# Swapping side chains on a minibinder for SixA

The surface this binder covers on SixA, a phosphohistidine phosphatase from Planctomycetota, consists of a stretch of strand and the helices and loops around it. It offers hydrophobic side chains, accessible backbone groups and a scattering of charges. The binder is a 64-residue protein with two helices.

Target sequence: MELYLIRHAEAEERAPSGRDEARALTPRGRREVARAARGLERLGVEFDQLLHSPLLRAMETADLLSKLVAGETRVASELARDPSTELFARCTGLRVGLVGHEPWMSELAAWLVVGERAYASSFAFKKGAVAKLEGELAPGAMRLAAFWPPSALAELGRD

Starting binder: MKKKRTEEEEEKYIAKESLLAMQDPIINLFKIAQKFAEEGDYEKAKKILKNIAELIFEHAKIIL

The two are predicted to dock like this:
Amino acid sequence: MELYLIRHAEAEERAPSGRDEARALTPRGRREVARAARGLERLGVEFDQLLHSPLLRAMETADLLSKLVAGETRVASELARDPSTELFARCTGLRVGLVGHEPWMSELAAWLVVGERAYASSFAFKKGAVAKLEGELAPGAMRLAAFWPPSALAELGRD
Amino acid sequence: MKKKRTEEEEEKYIAKESLLAMQDPIINLFKIAQKFAEEGDYEKAKKILKNIAELIFEHAKIIL
């Protein structure tokens, strides 16, 4: 299976309400995800399932990736906490995108690729970065197939 | 012609950007493999080195 780990793009420092879960993407963050979606499309990326954290910045990131989705888009609260096998149970597709947050994206990547979360720092995500993993969805059973920083995706998405 | 040249330029651009994006991931994976080797875990080191080789091979296919 193919798994895409996606960190939400640049978000406002504060929501109007003051609640962290309501922090929206910045105008720059929205533009960067829109370009990234074009870049991913040029790379031939498509999801049969896109899961996103319930936090607004992750939801908005996922919405801007909607043209890559051939199947379903769903909220997964498991993406807003420490990675667990409960998250694996949410992944039912063959090409799955996960939109979430640091520090959990890097922990998840290390756990799946190396088998040990302690190597999370070797998989640090910039906001808007995407890692592609391939293999079986189990600790240490996946390989790193690509890791795109937001600048690379934006360049690939340029006209 | 323009269309053929534009398409060729697009393919080279995609290949170049994809290769550049892999530099840091490859370096980080190599550091992990080195740490496993220093700890005597040669099977884990070999697995990570295999992943590095796969990354290089897959991106060479994009160029070729």
């Amino acid at each position: 299976m193919e798994l895409y780990l996606i960190r939400h793009a640049e978000a406002e420092e504060r929501a109007p309400s003051g609640r962290d879960e309501a922090r929206a993407l910045t105008p720059r963050g929205r533009r960067e995800v829109a370009r990234a979606a074009r870049g991913l499309e040029r790379l031939g990326v498509e999801f049969d399932q896109l899961l996103h954290s319930p936090l607004l910045r992750a939801m908005e990131t996922a919405d801007l990736l909607s043209k890559l989705v051939a199947g379903e888009t769903r909220v997964a609260s498991e993406l807003a906490r420490d990675p667990s096998t409960e998250l694996f149970a949410r992944c039912t597709g063959l090409r799955v995108g996960l939109v979430g947050h640091e520090p959990w994206m890097s922990e998840l990547a290390a756990w799946l690729v190396v088998g040990e979360r302690a190597y999370a720092s070797s998989f640090a995500f910039k906001k808007g970065a995407v890692a592609k993993l391939e293999g079986e969805l189990a600790p240490g059973a996946m390989r790193l197939a690509a890791f795109w920083p937001p600048s690379a995706l934006a360049e690939l998405g340029r006209d | 012609m323009k269309k053929k040249r534009t398409e060729e330029e697009e393919e080279k651009y995609i290949a170049k950007e994809s290769l550049l994006a892999m530099q840091d991931p490859i370096i980080n994976l190599f550091k992990i493999a080195q740490k496993f080797a220093e700890e005597g875990d040669y099977e884990k080191a070999k697995k990570i080195l295999k992943n590095i080789a796969e990354l290089i091979f897959e991106h060479a296919k994009i160029i070729l």

Every structure and binding outcome described here is a computational prediction rather than a measurement. Each trial alters the working design, meaning the best binder so far. Swaps are always in the binder, and the target's residues are marked as such.

## Ala21 to Gly and Phe36 to Leu

In the first helix, Ala21 grazes the target around Phe147 and Pro149, while Phe36 rests on target Val114 and Tyr119. With glycine and leucine in their places, is the binder expected to keep, gain or lose binding?

It is likely to keep it, and the working design stands. Gly21 still grazes the target, and Leu36 holds target Tyr119 but not Val114. Neither the methyl group nor the ring seems essential here.

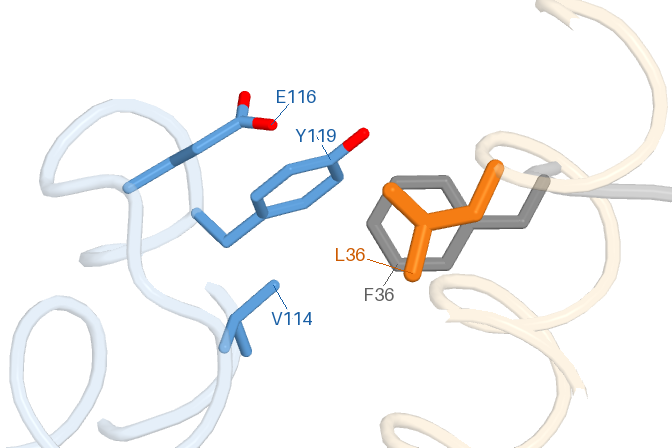
Phe36 to Leu, with the old side chain in gray, the new one in orange, and target Val114, Glu116 and Tyr119 in blue. Dashes in these pictures mark polar contacts in a single prediction; a bond that most other predictions lack is treated as absent in the text.

## Asn51 to Leu

Asn51, in the second helix, lies against target Arg143 and Leu144 and hydrogen-bonds to the latter's backbone. With leucine here, would the modelled binder hold on more firmly?

No, far less firmly, and the swap is dropped. No reliable bound arrangement emerges. Leucine is similar in size but has no side-chain amide, so losing the hydrogen bond is a plausible cause.

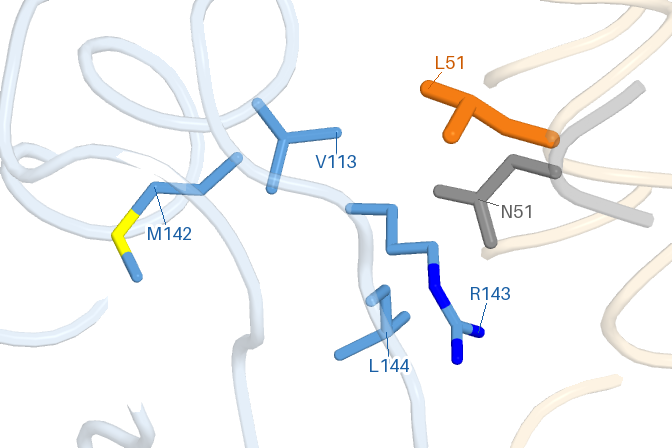
Asn51 to Leu, with target Val113, Met142, Arg143 and Leu144.

## Pro25 to Ser

Pro25 sits within the first helix, against target Phe147. Is serine here a predicted gain, loss or wash?

A gain, and Ser25 enters the working design. It trades the ring contact for a hydrogen bond to the backbone of target Ser122. That bond may account for the improvement, though removing a proline could also relax the helix.

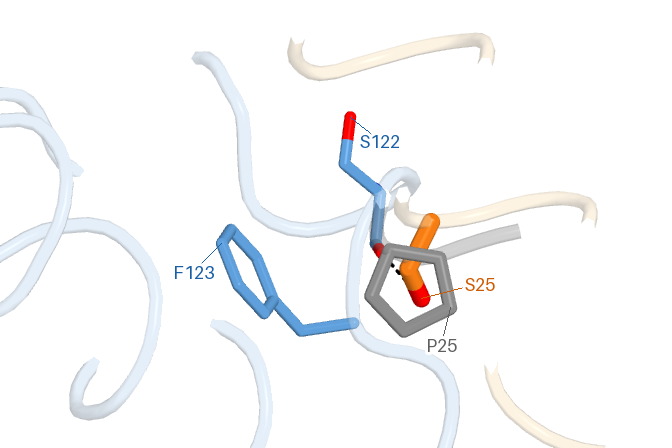
Pro25 to Ser near target Ser122 and Phe123, with the old binder laid onto the new pose.

## Ile14 to Val

Ile14, in the first helix, now nestles among target Leu43, Trp148 and Ala152. Should we expect a valine variant to keep, gain or lose binding?

Probably to keep it, so Ile14 stays. Val14 meets target Leu43, Trp148 and Leu156, and binder Lys35 gains a hydrogen bond to target Tyr119. This hydrophobic patch apparently accepts either branched side chain.

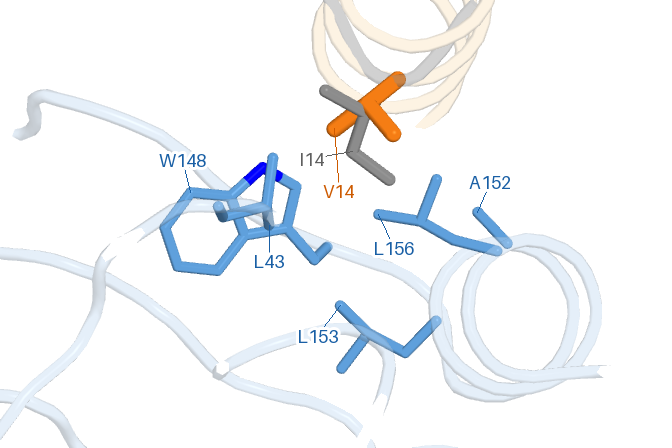
Ile14 to Val, with target Leu43, Trp148, Ala152, Leu153 and Leu156.

## Ser18 to Arg

Ser18, in the first helix, hydrogen-bonds to the backbone of target Phe147. If it were arginine, would the predicted grip be firmer?

No, much weaker, and Ser18 remains. Arg18 leans on target Leu43 instead, and the binder shifts, losing the contacts of Ile14, Ala21 and Met22 with target Leu43, Pro149 and Phe147, respectively. A long, charged side chain probably cannot fit where serine approaches the backbone.

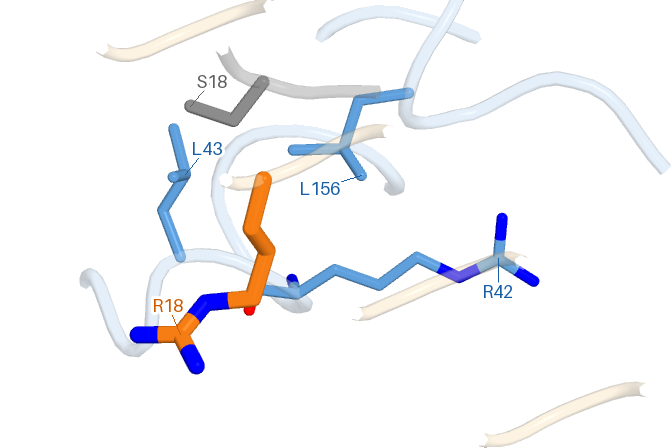
Ser18 to Arg near target Arg42, Leu43 and Leu156, with the old binder laid onto the new pose.

## Lys47 to Arg

From the second helix, Lys47 touches target Ala141 and hydrogen-bonds to the backbone of target Val113, Gly140 and Met142. Does arginine compute as a gain, a loss or a wash?

A gain, and Arg47 is carried forward. It rests on target Gly140 and bonds to its backbone, while binder Lys35 gains a hydrogen bond to target Tyr119. Arginine's broad guanidinium group suits backbone carbonyls, but these contacts alone do not explain its advantage.

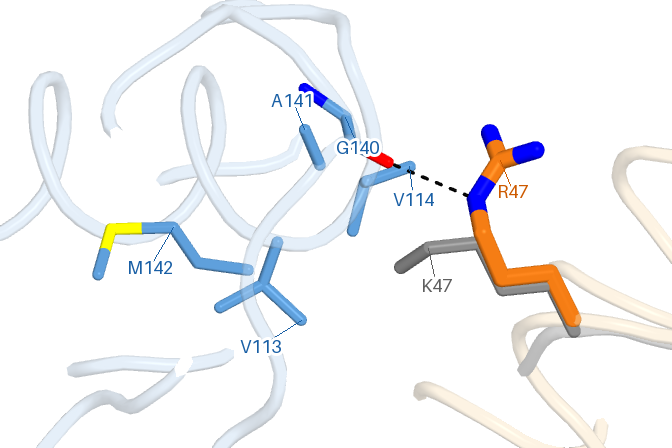
Lys47 to Arg, with target Val113, Val114, Gly140, Ala141 and Met142.

## Ser25 to Arg

Ser25 bonds to the backbone of target Ser122. Is an arginine variant expected to keep, gain or lose binding?

It is likely to lose binding, so serine stays. Arg25 bonds to the backbone of target Ala124 and lies against target Phe147. Since neither residue is proline, the comparison suggests that serine's small size or its particular hydrogen bond matters in itself.

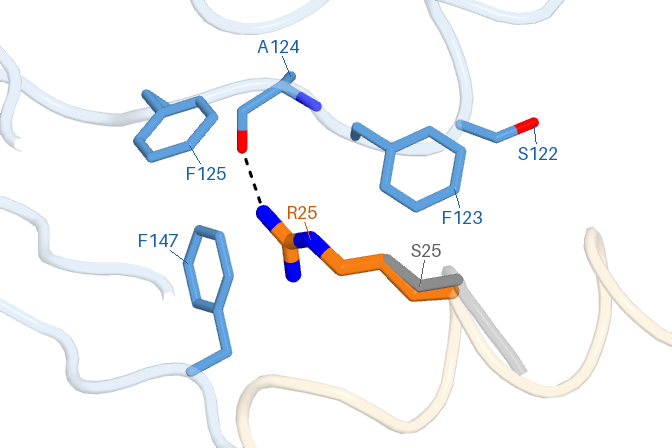
Ser25 to Arg, with target Ser122, Phe123, Ala124, Phe125 and Phe147.

## Ala21 to Asn and Met22 to Ala

Midway along the first helix, Ala21 touches target Pro149, and Met22 covers target Leu144, Ala146 and Phe147. With asparagine and alanine instead, would the modelled binder hold on more firmly?

Yes, more firmly, and both swaps join the working design. Asn21 keeps target Pro149 and adds a hydrogen bond to the backbone of target Phe147. Ala22 only skims the surface, and binder Glu17 now reaches target Pro149. The new bond may outweigh the lost packing, but this trial cannot apportion the credit.

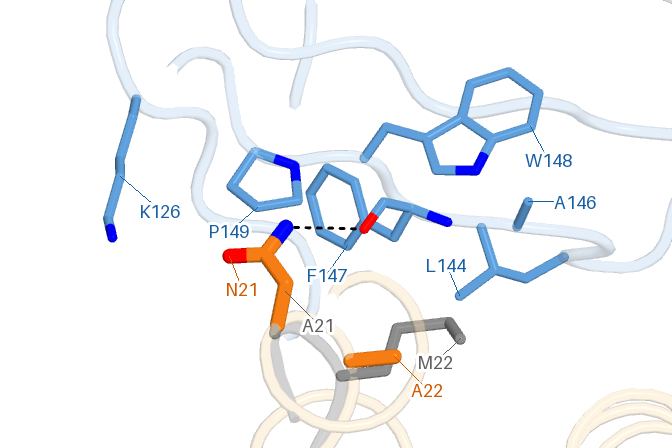
Ala21 to Asn and Met22 to Ala, with target Lys126, Leu144 and Ala146 through Pro149.

## Leu55 to Phe

Leu55, in the second helix, sits on target Leu144 and Ala145. What is the forecast for phenylalanine: gain, loss or wash?

A wash, and Leu55 stays. Phe55 keeps both contacts and adds target Ala146, while binder Ala22 settles against target Phe147. There seems to be room for a ring, but no reward for the extra contact.

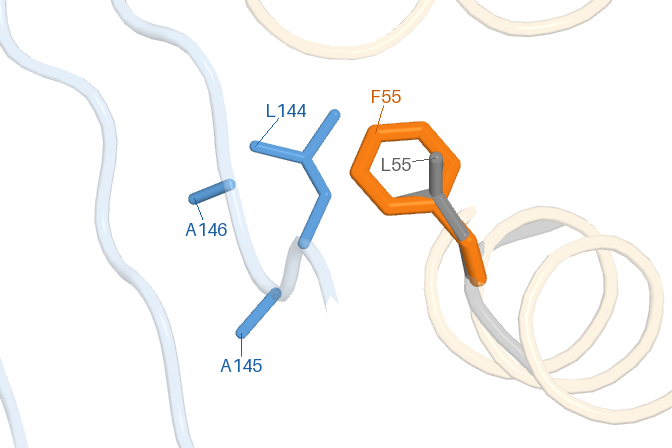
Leu55 to Phe, with target Leu144, Ala145 and Ala146.

## Tyr13 to Met and Ala22 to Met

In the first helix, Tyr13 lies over target Ala152 and Glu155, and Ala22 brushes target Leu144 and Phe147. With methionine at both, should we expect binding to hold, rise or fall?

It is predicted to fall sharply, and the pair is discarded. Met13 moves to target Leu156, and Met22 finds no lasting partner. Binder Arg5 loses its salt bridge with target Glu155 and nears the like-charged target Arg42, while binder Ile14 leaves target Trp148. The tyrosine may help seat this end of the helix, though neither swap is tested alone.

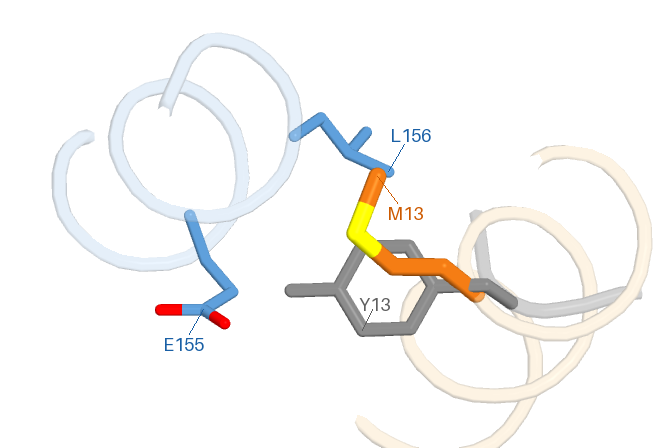
Tyr13 to Met near target Glu155 and Leu156, with the old binder laid onto the new pose.

## Leu49 to Phe

Leu49, in the second helix, has no consistent contact with the target. Would phenylalanine tighten the predicted hold?

No, it is about as firm as before, and leucine stays. Phe49 also finds no steady partner, which probably explains the indifference.

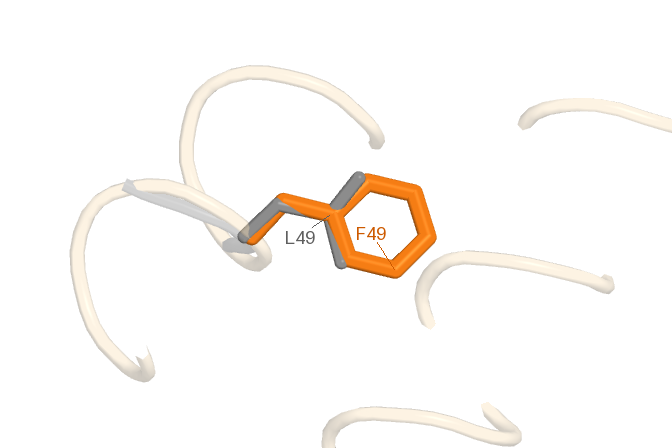
Leu49 to Phe, with no target residue near enough to draw.

## Glu10 to Gln

Early in the first helix, Glu10 leans on target Leu156. Is glutamine a computed gain, loss or wash?

A wash, leaving the working design unchanged. Gln10 makes the same contact, suggesting that the side chain's shape matters more than its charge in this pose.

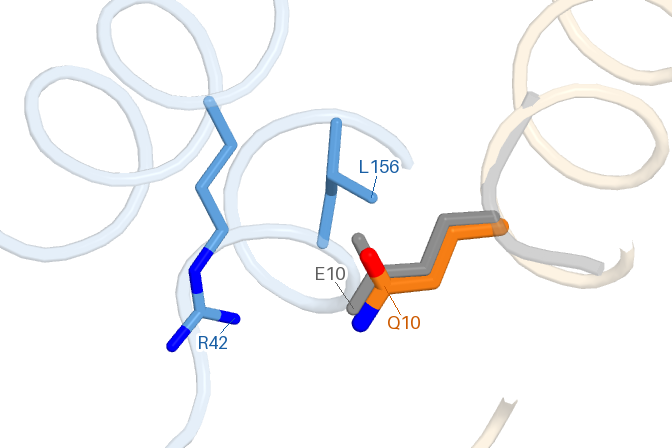
Glu10 to Gln, with target Arg42 and Leu156.

## Lys4 to Ala

Lys4, in the binder's opening loop, just brushes target Asp159. Is an alanine variant expected to keep, gain or lose binding?

It is likely to keep it, and the swap is not adopted. Ala4 has no persistent contact. The glancing encounter between opposite charges apparently contributes little.

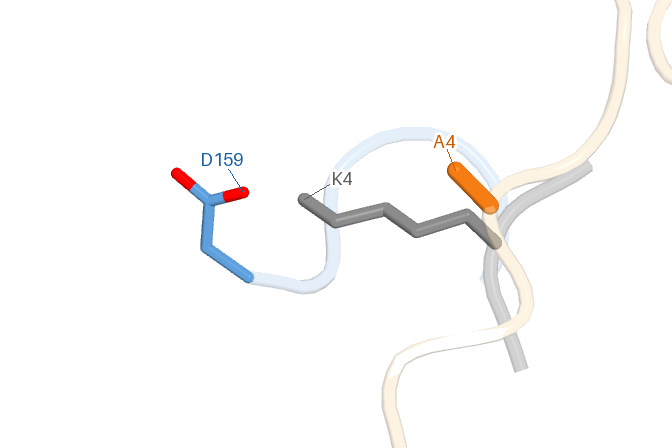
Lys4 to Ala, with target Asp159.

## Glu7 to Gln and Phe36 to Tyr

At opposite ends of the first helix, Glu7 has no regular target partner and Phe36 now rests on target Val114 and Glu116. Given glutamine and tyrosine, would the modelled binder cling more firmly?

No, about as firmly as before, and neither swap is kept. Gln7 remains unengaged, while Tyr36 retains target Val114 and hydrogen-bonds to target Glu116. That bond may merely replace bonds to water.

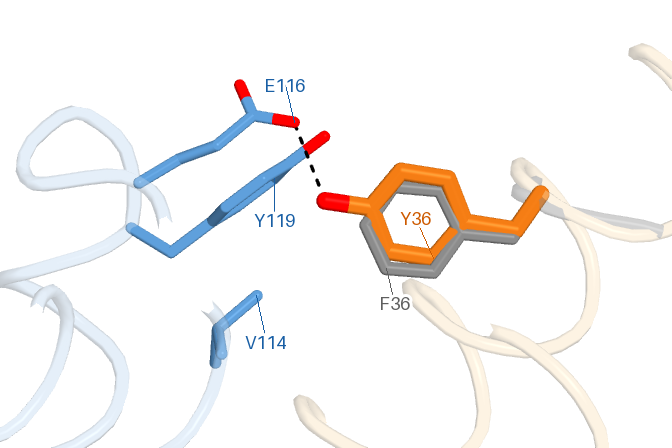
Phe36 to Tyr, with target Val114, Glu116 and Tyr119.

## Lys4 to Phe and Ser18 to Asn

Lys4 skims target Asp159, and Ser18 bonds to the backbone of target Phe147. Do phenylalanine and asparagine make for a predicted gain, loss or wash?

A large loss, so both are dropped. Phe4 grazes target Arg42, and Asn18 bonds to target Trp148 instead of the backbone. Binder Arg5, Glu10 and Tyr13 lose target Glu155, Leu156 and Ala152, respectively. Crowding at position 18 would fit the earlier arginine result, although Phe4 may share the blame.

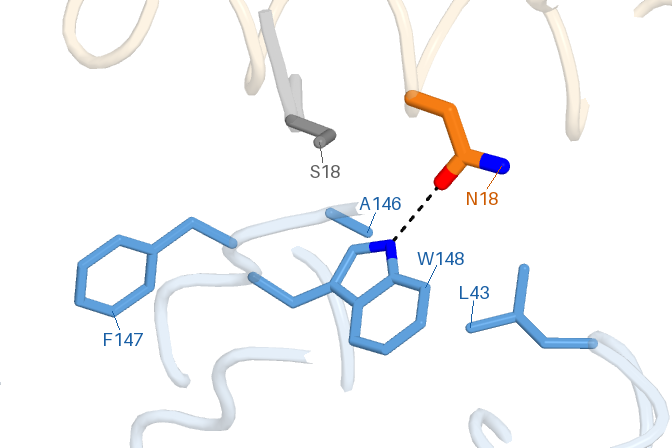
Ser18 to Asn, with target Leu43, Ala146, Phe147 and Trp148.

## Ser18 to Leu and Ser25 to His

These serines bond to the target backbone at Phe147 and Ser122, respectively. With leucine and histidine, is binding expected to hold, rise or fall?

It is likely to fall steeply, and both serines stay. Leu18 meets target Trp148, and His25 lies on target Leu144 and Phe147. Both backbone bonds vanish, and binder Glu10, Tyr13 and Ile14 lose contacts. Bulkier packing seems a poor substitute for those bonds, though each swap's share is unknown.

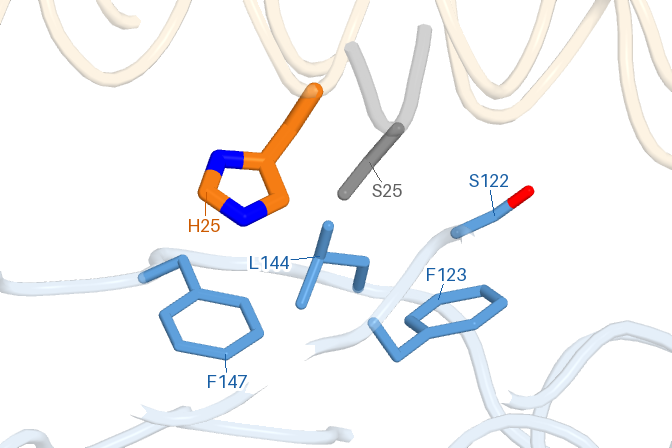
Ser25 to His, with target Ser122, Phe123, Leu144 and Phe147.

## Leu29 to Asp

Leu29, in the first helix, presses against target Phe123. Would aspartate give a firmer predicted hold?

No, a far weaker one, and leucine remains. Asp29 only grazes target Val113, Val114, Ser122 and Phe123. Despite some new packing elsewhere, binder Phe36 loses target Val114, and binder Lys44 loses its salt bridge with target Glu116. The likely cost is placing a charge on a largely hydrophobic patch.

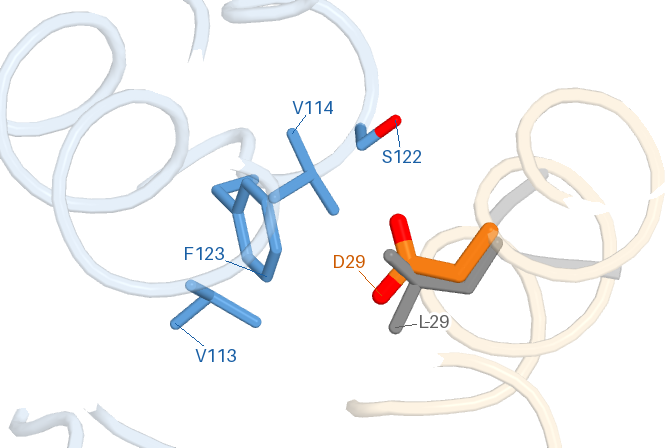
Leu29 to Asp, with target Val113, Val114, Ser122 and Phe123.

## Phe36 to Tyr

Phe36 lies against target Val114 and Glu116. On its own, is tyrosine a computed gain, loss or wash?

A wash, and Phe36 stays. Tyr36 again touches target Val114 and hydrogen-bonds to target Glu116, so the hydroxyl appears neutral with or without Gln7.

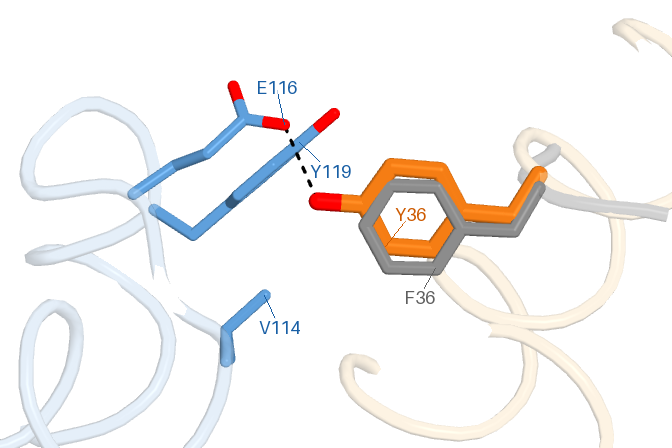
Phe36 to Tyr, with target Val114, Glu116 and Tyr119.

## What this target wants from a binder

The best design overall carries Ala21 to Asn, Met22 to Ala, Pro25 to Ser and Lys47 to Arg. It is predicted to bind far better than the starting binder, with a confidently modelled interface.

Final binder: MKKKRTEEEEEKYIAKESLLNAQDSIINLFKIAQKFAEEGDYEKAKRILKNIAELIFEHAKIIL

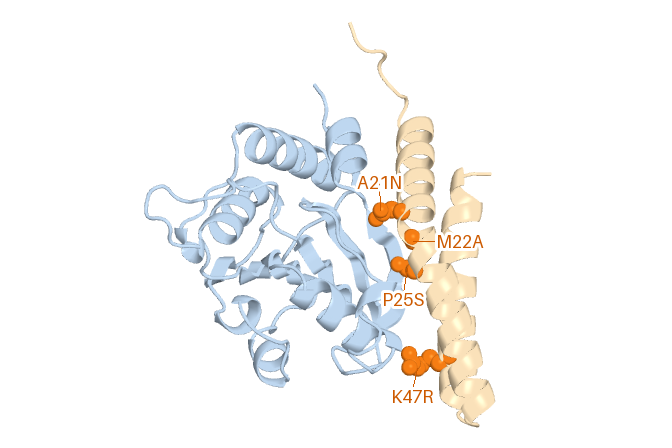
The whole final complex, with the target in pale blue, the binder in pale orange, and side chains that differ from the start as orange spheres.

The predictions favor polar side chains that reach the target's backbone. Ser18 and Asn21 bond to target Phe147, although Asn21 is tested only alongside Ala22. Ser25 bonds to target Ser122, and in the final model Arg47 bonds to target Val113, Val114 and Gly140. Beside target Arg143, asparagine is strongly preferred to leucine at position 51.

They also favor hydrophobic packing around these bonds: a branched side chain at position 14 against target Leu43 and Trp148, leucine at 29 against target Phe123, and probably tyrosine at 13. Ile32, Phe36 and Leu55 extend that packing, with some latitude at the latter two. Binder Arg5, Lys44 and Glu54 form salt bridges with target Glu155, Glu116 and Arg143, respectively, though no trial tests them directly.

The predictions argue against bulk at positions 18 and 25 and a negative charge at 29. They give no reason to pursue extra contact for its own sake, since neither a hydroxyl at 36 nor a ring at 55 improves the expected binding.